User: How can a nanobody grip a site where oily side chains sit among charged ones? The target is a bacterial DUF488 family protein.

Target sequence: MANIIYKRVYDLDESDRQRVLVDRLWPRGKSKEELNIIEWAKDITPSTELRQNYHKGKLVYLDFAAAYQRELENNDEAAAFIAKLNELLNNGDVTLTYTSKDVEHSHMPTLRNFIAKKIPR

Starting nanobody: QVQLQESGGGLVQPGGSLRLSCAASGTDFGLFDYGWYRQAPGKERELVASIDSEGDTDYAESVEGRFTISRDNVKNTLYLQMNSLKPEDTAMYYCRDDYTRSWGQGTQVTVSS

In silico complex, binder last:
Amino acid sequence: MANIIYKRVYDLDESDRQRVLVDRLWPRGKSKEELNIIEWAKDITPSTELRQNYHKGKLVYLDFAAAYQRELENNDEAAAFIAKLNELLNNGDVTLTYTSKDVEHSHMPTLRNFIAKKIPR
Amino acid sequence: QVQLQESGGGLVQPGGSLRLSCAASGTDFGLFDYGWYRQAPGKERELVASIDSEGDTDYAESVEGRFTISRDNVKNTLYLQMNSLKPEDTAMYYCRDDYTRSWGQGTQVTVSS
């Protein structure tokens, strides 16, 4: 059974063959060739407004996470992303890669939970 | 493909100022990091200043306090304001897109008395 792997862009190695970037902005210090992603899923990340409000300290984490959950639930691109992820899993493991150091206070816990509900393992 | 076009170079006296521009096309400029590099004859190309997609900047020690990098994500243009120019700033100046590692053609800056 193929696995969904979650790694920071800076921890990727050669075993990460199917790489999907799940950030809206391109990672600092990485070229296109170095990161070698097969999909840039920026449209299922927090909206620009939501990300900026959280970055600027206008939202506490729990409100950010709840708002992002609502965005995912109402976003047609999220359904398309789930379908694409299922297709990729037919070809082997998929690495969802991100930049945040503090993963517990990023969009990643919400996204991971959303994926777990849509792709039960 | 990314296309980068530098302009604004020229001949200037020591202590003078120049503003370089780099027009970017074929890219979603606001999503990526950019930098200004320079190369004097017979030397390696060196980083002068960088700016990330969120506007955070970094500078070579030799230019800090004299040069200011900025970006305009509406006009898809990268800038380098160069103040208090010195003869050692004489070089060909290039902008670079960090995503593709693409370079512009360069613009010459010459500082001479």

Expert: It has to cover greasy surface while leaving charged and polar groups with partners or water. Here the target presents Leu25, Trp26 and Trp40 alongside Arg28, Glu34 and Arg51. All structures and binding outcomes here are computed, not measured. Numbering runs sequentially along each chain rather than following an antibody scheme. Each variant is compared with the parent, the best design so far.

User: Is the binder's p.Asp56Gly variant an upgrade or a downgrade?

Expert: A predicted downgrade. Asp56, in CDR2, only grazes the target's Arg28, yet the glycine variant has no reliable pose. Lost charge or a looser loop might be responsible.

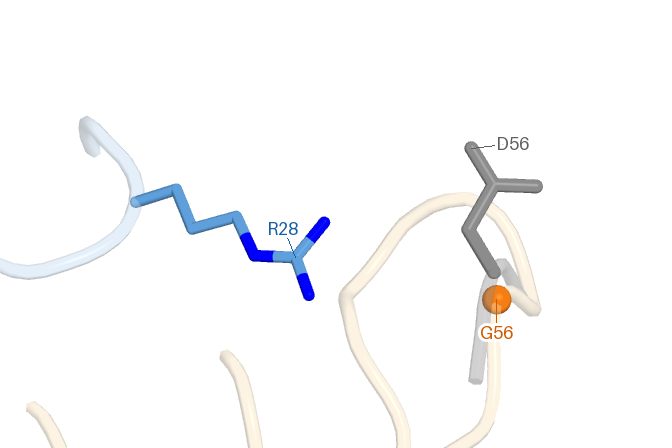
The p.Asp56Gly substitution near Arg28, with the old side chain gray, the new one orange and target residues blue. Here and below, any dashes link polar atoms that lie close in one sampled model; the text counts only contacts that most of the models share.

User: What would you anticipate from p.Tyr99Lys?

Expert: A steep decline in predicted binding. Tyr99, in CDR3, rests against the target's Trp26 and Lys32 and shares a backbone hydrogen bond with the latter. With lysine, docking is uncertain; a flexible cation probably substitutes poorly for a flat ring.

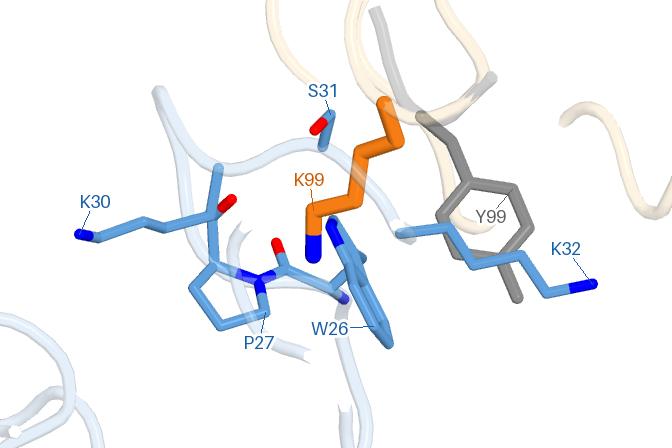
The p.Tyr99Lys variant laid onto the parent's pose, near target Trp26 and Lys32.

User: Is binding preserved with p.Arg101Thr?

Expert: No, it is predicted to fall. Arg101, in CDR3, lies against the target's Ser31 and Glu34, forming a salt bridge with the glutamate. Short threonine only brushes Ser31, and the binder's Asp33 also loses its packing against the target's Arg28.

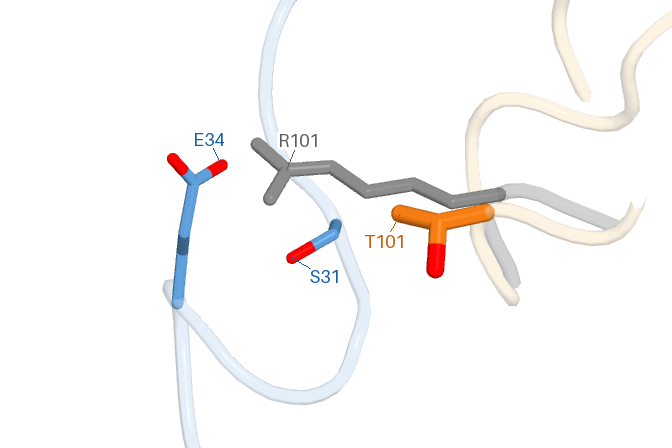
The p.Arg101Thr substitution beside target Ser31 and Glu34.

User: Would p.Tyr99Asn make the binder better?

Expert: Probably not; the prediction is far worse, with no dependable pose. Small, polar asparagine presumably cannot cover the target's Trp26 as the ring does.

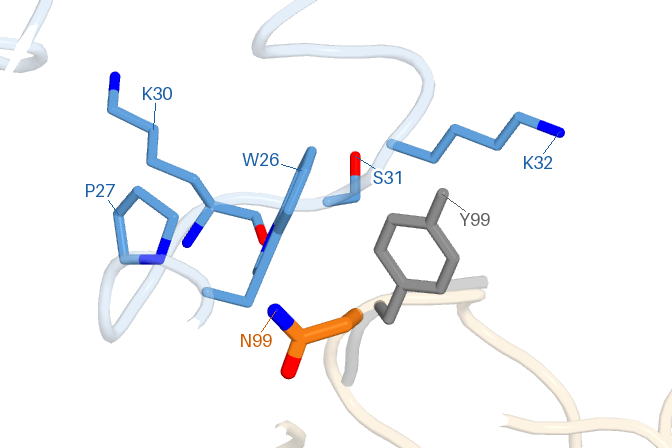
The p.Tyr99Asn variant laid onto the parent's pose, near target Trp26 and Lys32.

User: Any binding benefit from p.Asp98Glu?

Expert: Yes, a large predicted benefit, making this the parent. Either acid at this CDR3 position scarcely reaches the target's Lys30 and Ser31. Elsewhere, the binder's Ser50 gains a hydrogen bond to the target's Arg28. The effect may be indirect, as the local contacts don't explain it.

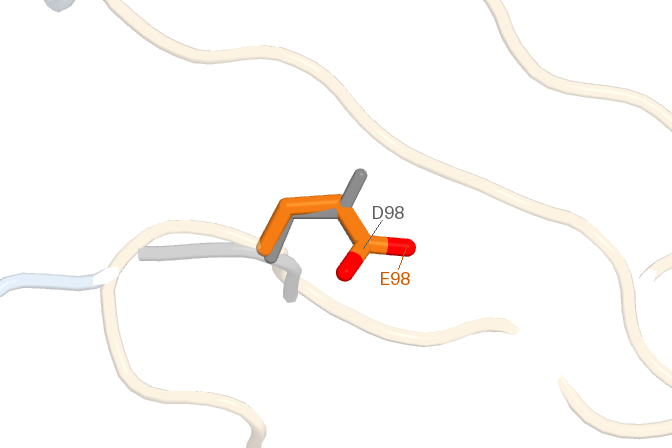
The p.Asp98Glu substitution, with no target residue close enough to draw.

User: Will p.Arg101Tyr let the binder engage more strongly?

Expert: No, much less strongly in the model, and without a trustworthy pose. Tyrosine cannot keep arginine's salt bridge to the target's Glu34, though that may not be the whole explanation.

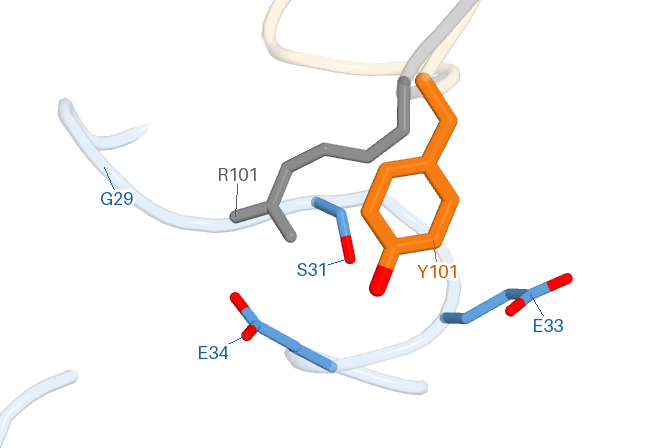
The p.Arg101Tyr variant laid onto the parent's pose, near target Ser31 and Glu34.

User: Is p.Asp28Glu a step up or down?

Expert: Neither; the prediction moves sideways. This binder position in CDR1 makes no lasting target contact with either acid, so extra length has little to act on.

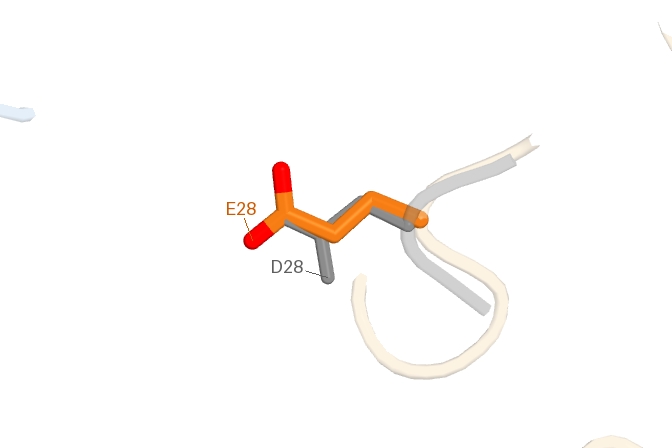
The p.Asp28Glu substitution, with no target residue within drawing range.

User: What do you expect from p.Tyr99Arg?

Expert: A large predicted decline, with the pose again unresolved. Arginine has a flat end, but it is charged and apparently cannot replace an aromatic ring against the target's Trp26 and Lys32.

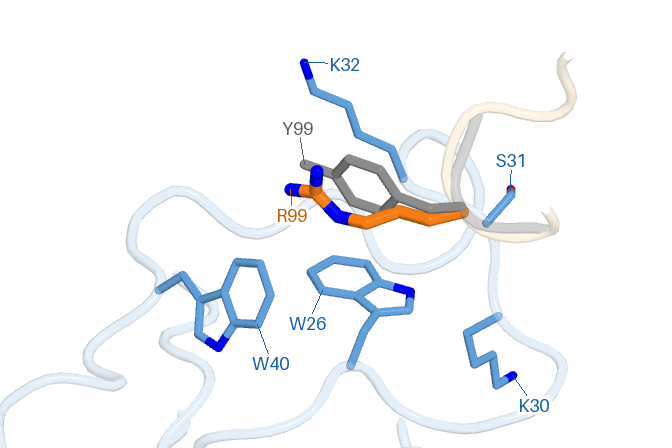
The p.Tyr99Arg variant laid onto the parent's pose, near target Trp26, Lys32 and Trp40.

User: Does binding survive p.Leu31Ile?

Expert: It is reduced in the prediction. Leu31, in CDR1, nestles against the target's Trp40 and Lys42. Isoleucine keeps Trp40 and the backbone hydrogen bond to the target's Trp26, but trades Lys42 for Leu25. Branching nearer the backbone seems to fit less well.

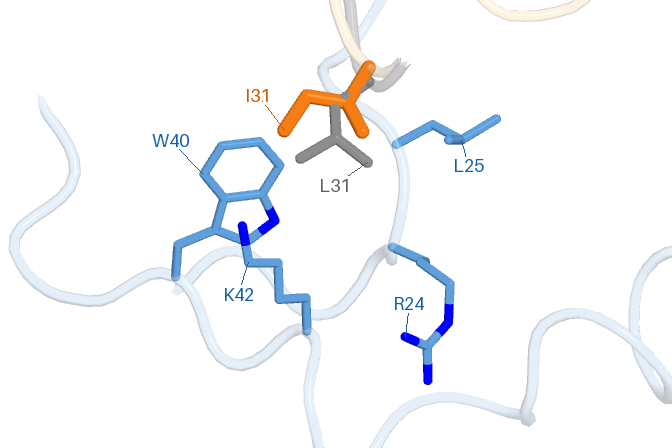
The p.Leu31Ile substitution among target Leu25, Trp40 and Lys42.

User: Would p.Ser53Gly improve the binder?

Expert: Probably, yes; predicted binding improves, and this becomes the parent. Ser53, in CDR2, presses on the target's Leu25, which glycine hardly meets. However, the binder's Asp56 gains a backbone hydrogen bond to the target's Arg28, suggesting that glycine lets the loop settle differently.

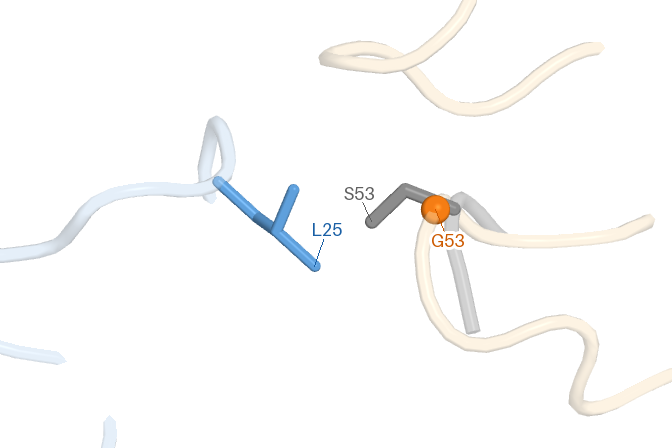
The p.Ser53Gly substitution beside target Leu25.

User: Is anything gained from p.Asp33Asn?

Expert: Yes, a predicted benefit, and it is carried forward. Asp33, in CDR1, leans on the target's Arg28 and hydrogen-bonds to the Gly29 backbone. Asparagine instead bonds to the target backbone at Trp26 and Pro27. Its amide can donate hydrogen bonds, unlike a carboxylate, which plausibly suits this loop.

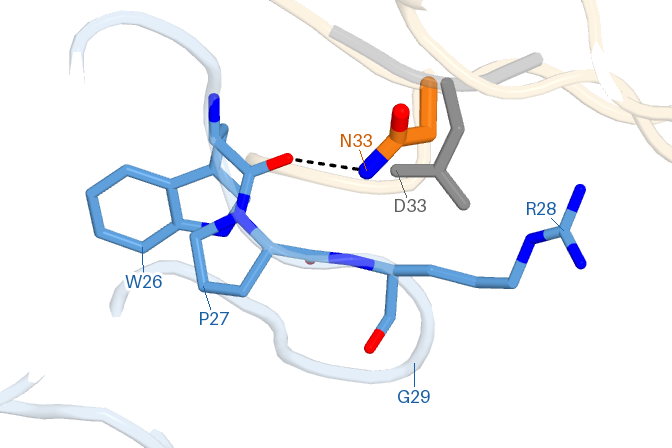
The p.Asp33Asn substitution beside target Trp26, Pro27, Arg28 and Gly29.

User: Will p.Arg101Gln tighten binding?

Expert: No, modelled binding is about as strong. Glutamine stays against the target's Ser31 but gives up Glu34, so the salt bridge appears dispensable in this parent, which stays unchanged.

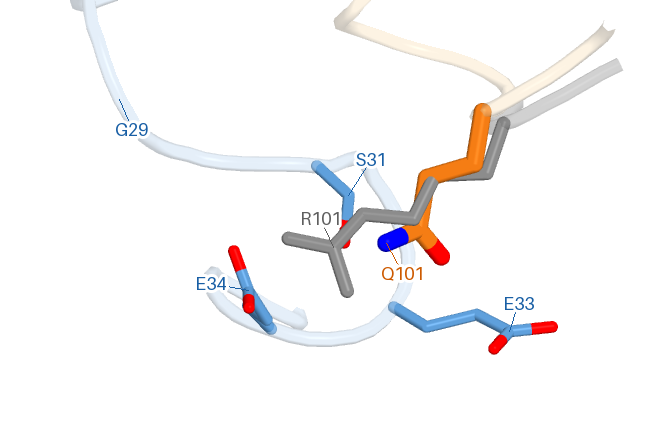
The p.Arg101Gln substitution near target Ser31 and Glu34.

User: Upgrade or downgrade for p.Tyr99Gly?

Expert: A severe predicted downgrade, with no settled pose. Glycine could in principle keep the backbone bond to the target's Lys32, so the missing ring is a likely cause.

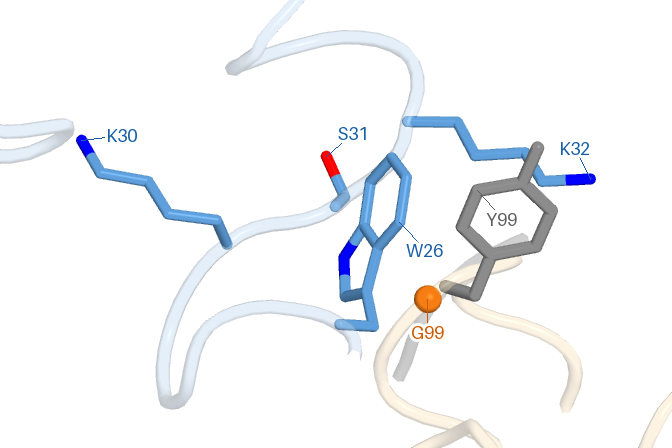
The p.Tyr99Gly variant laid onto the parent's pose, near target Trp26 and Lys32.

User: What outcome would you anticipate for p.Glu54Met?

Expert: Essentially no predicted change. Glu54, in CDR2, contacts the target's Leu25 and pairs its charge with Arg51. Methionine keeps Leu25 and reaches the target's His55, perhaps offsetting the lost salt bridge. The parent keeps glutamate.

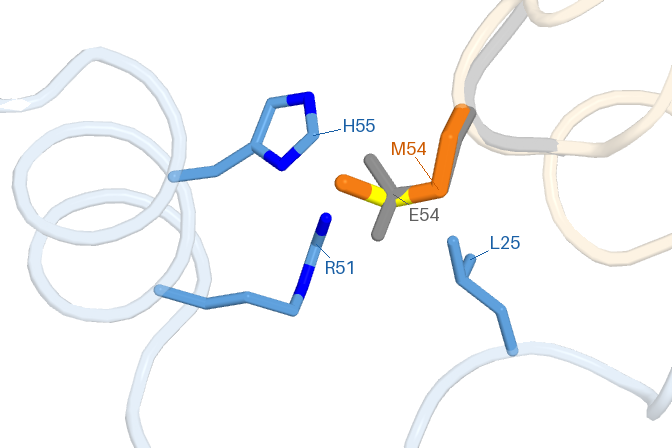
The p.Glu54Met substitution among target Leu25, Arg51 and His55.

User: Is binding preserved with p.Phe32Tyr?

Expert: Yes, essentially preserved in the model. Both rings at this CDR1 position sit against the target's Trp26 and Trp40. The hydroxyl adds no evident contact, and phenylalanine stays.

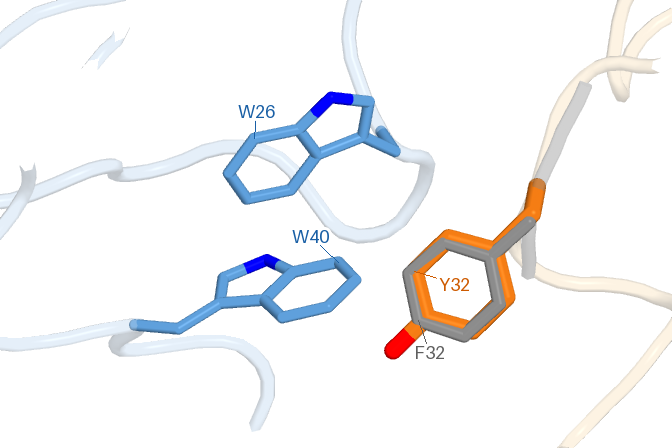
The p.Phe32Tyr substitution against target Trp26 and Trp40.

User: Would p.Asp58Ser make a better binder?

Expert: Probably not; the prediction looks unchanged. Asp58, in CDR2, forms a salt bridge with the target's Arg28, which serine merely skims. The binder's Asp52 also pairs with that arginine in the parent, possibly making Asp58 redundant.

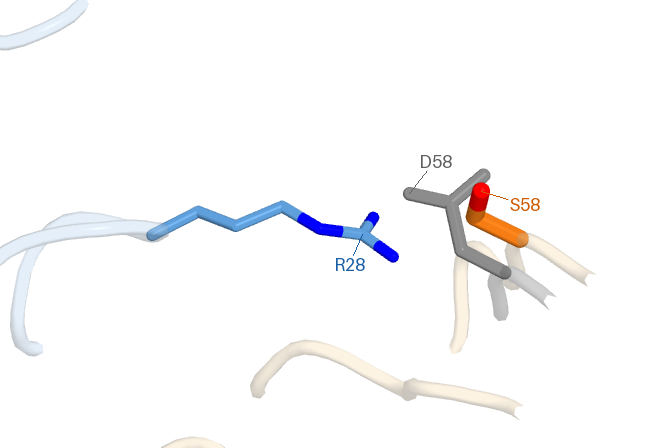
The p.Asp58Ser substitution near target Arg28.

User: Any benefit from p.Tyr99Phe?

Expert: No predicted benefit, no harm. Phenylalanine retains the packing against the target's Trp26 and Lys32, along with the backbone bond. That points to the ring, rather than the hydroxyl, as the useful part.

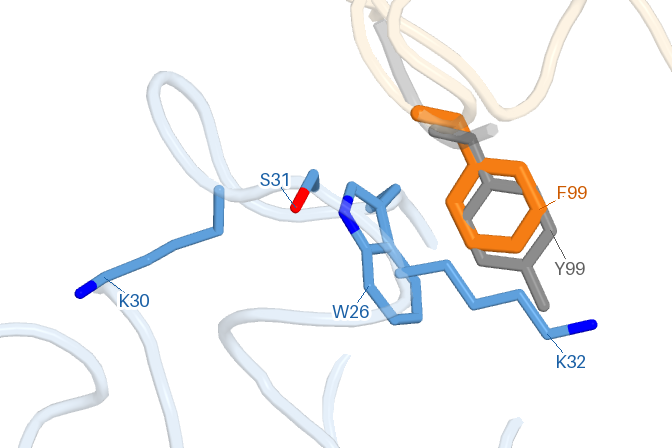
The p.Tyr99Phe substitution beside target Trp26 and Lys32.

User: Will p.Arg101Tyr strengthen engagement in the current parent?

Expert: No, predicted strength is about the same. Tyrosine lies against the target's Ser31 and Glu34, replacing the salt bridge with a hydrogen bond. This substitution is very costly before Gly53 and Asn33 arrive, so together they may make the binder less dependent on Arg101.

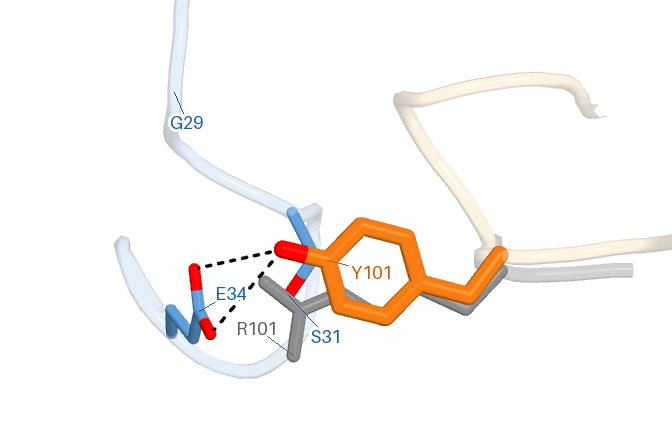
The p.Arg101Tyr substitution beside target Ser31 and Glu34.

User: Which design comes out best overall?

Expert: The one combining p.Asp98Glu, p.Ser53Gly and p.Asp33Asn. Its modelled interface is confident, and it is predicted to bind far better than the starting nanobody.

Final sequence: QVQLQESGGGLVQPGGSLRLSCAASGTDFGLFNYGWYRQAPGKERELVASIDGEGDTDYAESVEGRFTISRDNVKNTLYLQMNSLKPEDTAMYYCRDEYTRSWGQGTQVTVSS

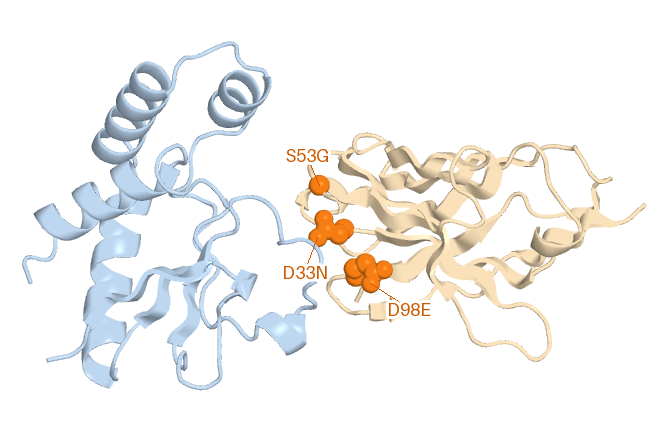
The final complex, with the target pale blue, the binder pale orange and side chains that differ from the start as orange spheres.

User: What does this target want from a binder?

Expert: The predictions favor aromatic rings at binder positions 32 and 99, either phenylalanine or tyrosine, covering the target's Trp26 from CDR1 and CDR3. They prefer leucine to isoleucine at 31, against the target's Trp40 and Lys42. Backbone hydrogen bonds from positions 31 and 99 help hold this arrangement.

They also favor asparagine at 33 to bond with the target's backbone, glycine at 53 and glutamate at 98, the last two perhaps acting indirectly. Binder Asp52, never varied, pairs with the target's Arg28, as does Asp58, while Asp56 reaches it through the backbone.

Individual salt bridges look more negotiable: with the three retained substitutions in place, those from positions 54, 58 and 101 can each be given up at little predicted cost. The predictions argue against non-aromatic residues at 99, glycine at 56, and replacing Arg101 with threonine or tyrosine in a binder that lacks Gly53 and Asn33.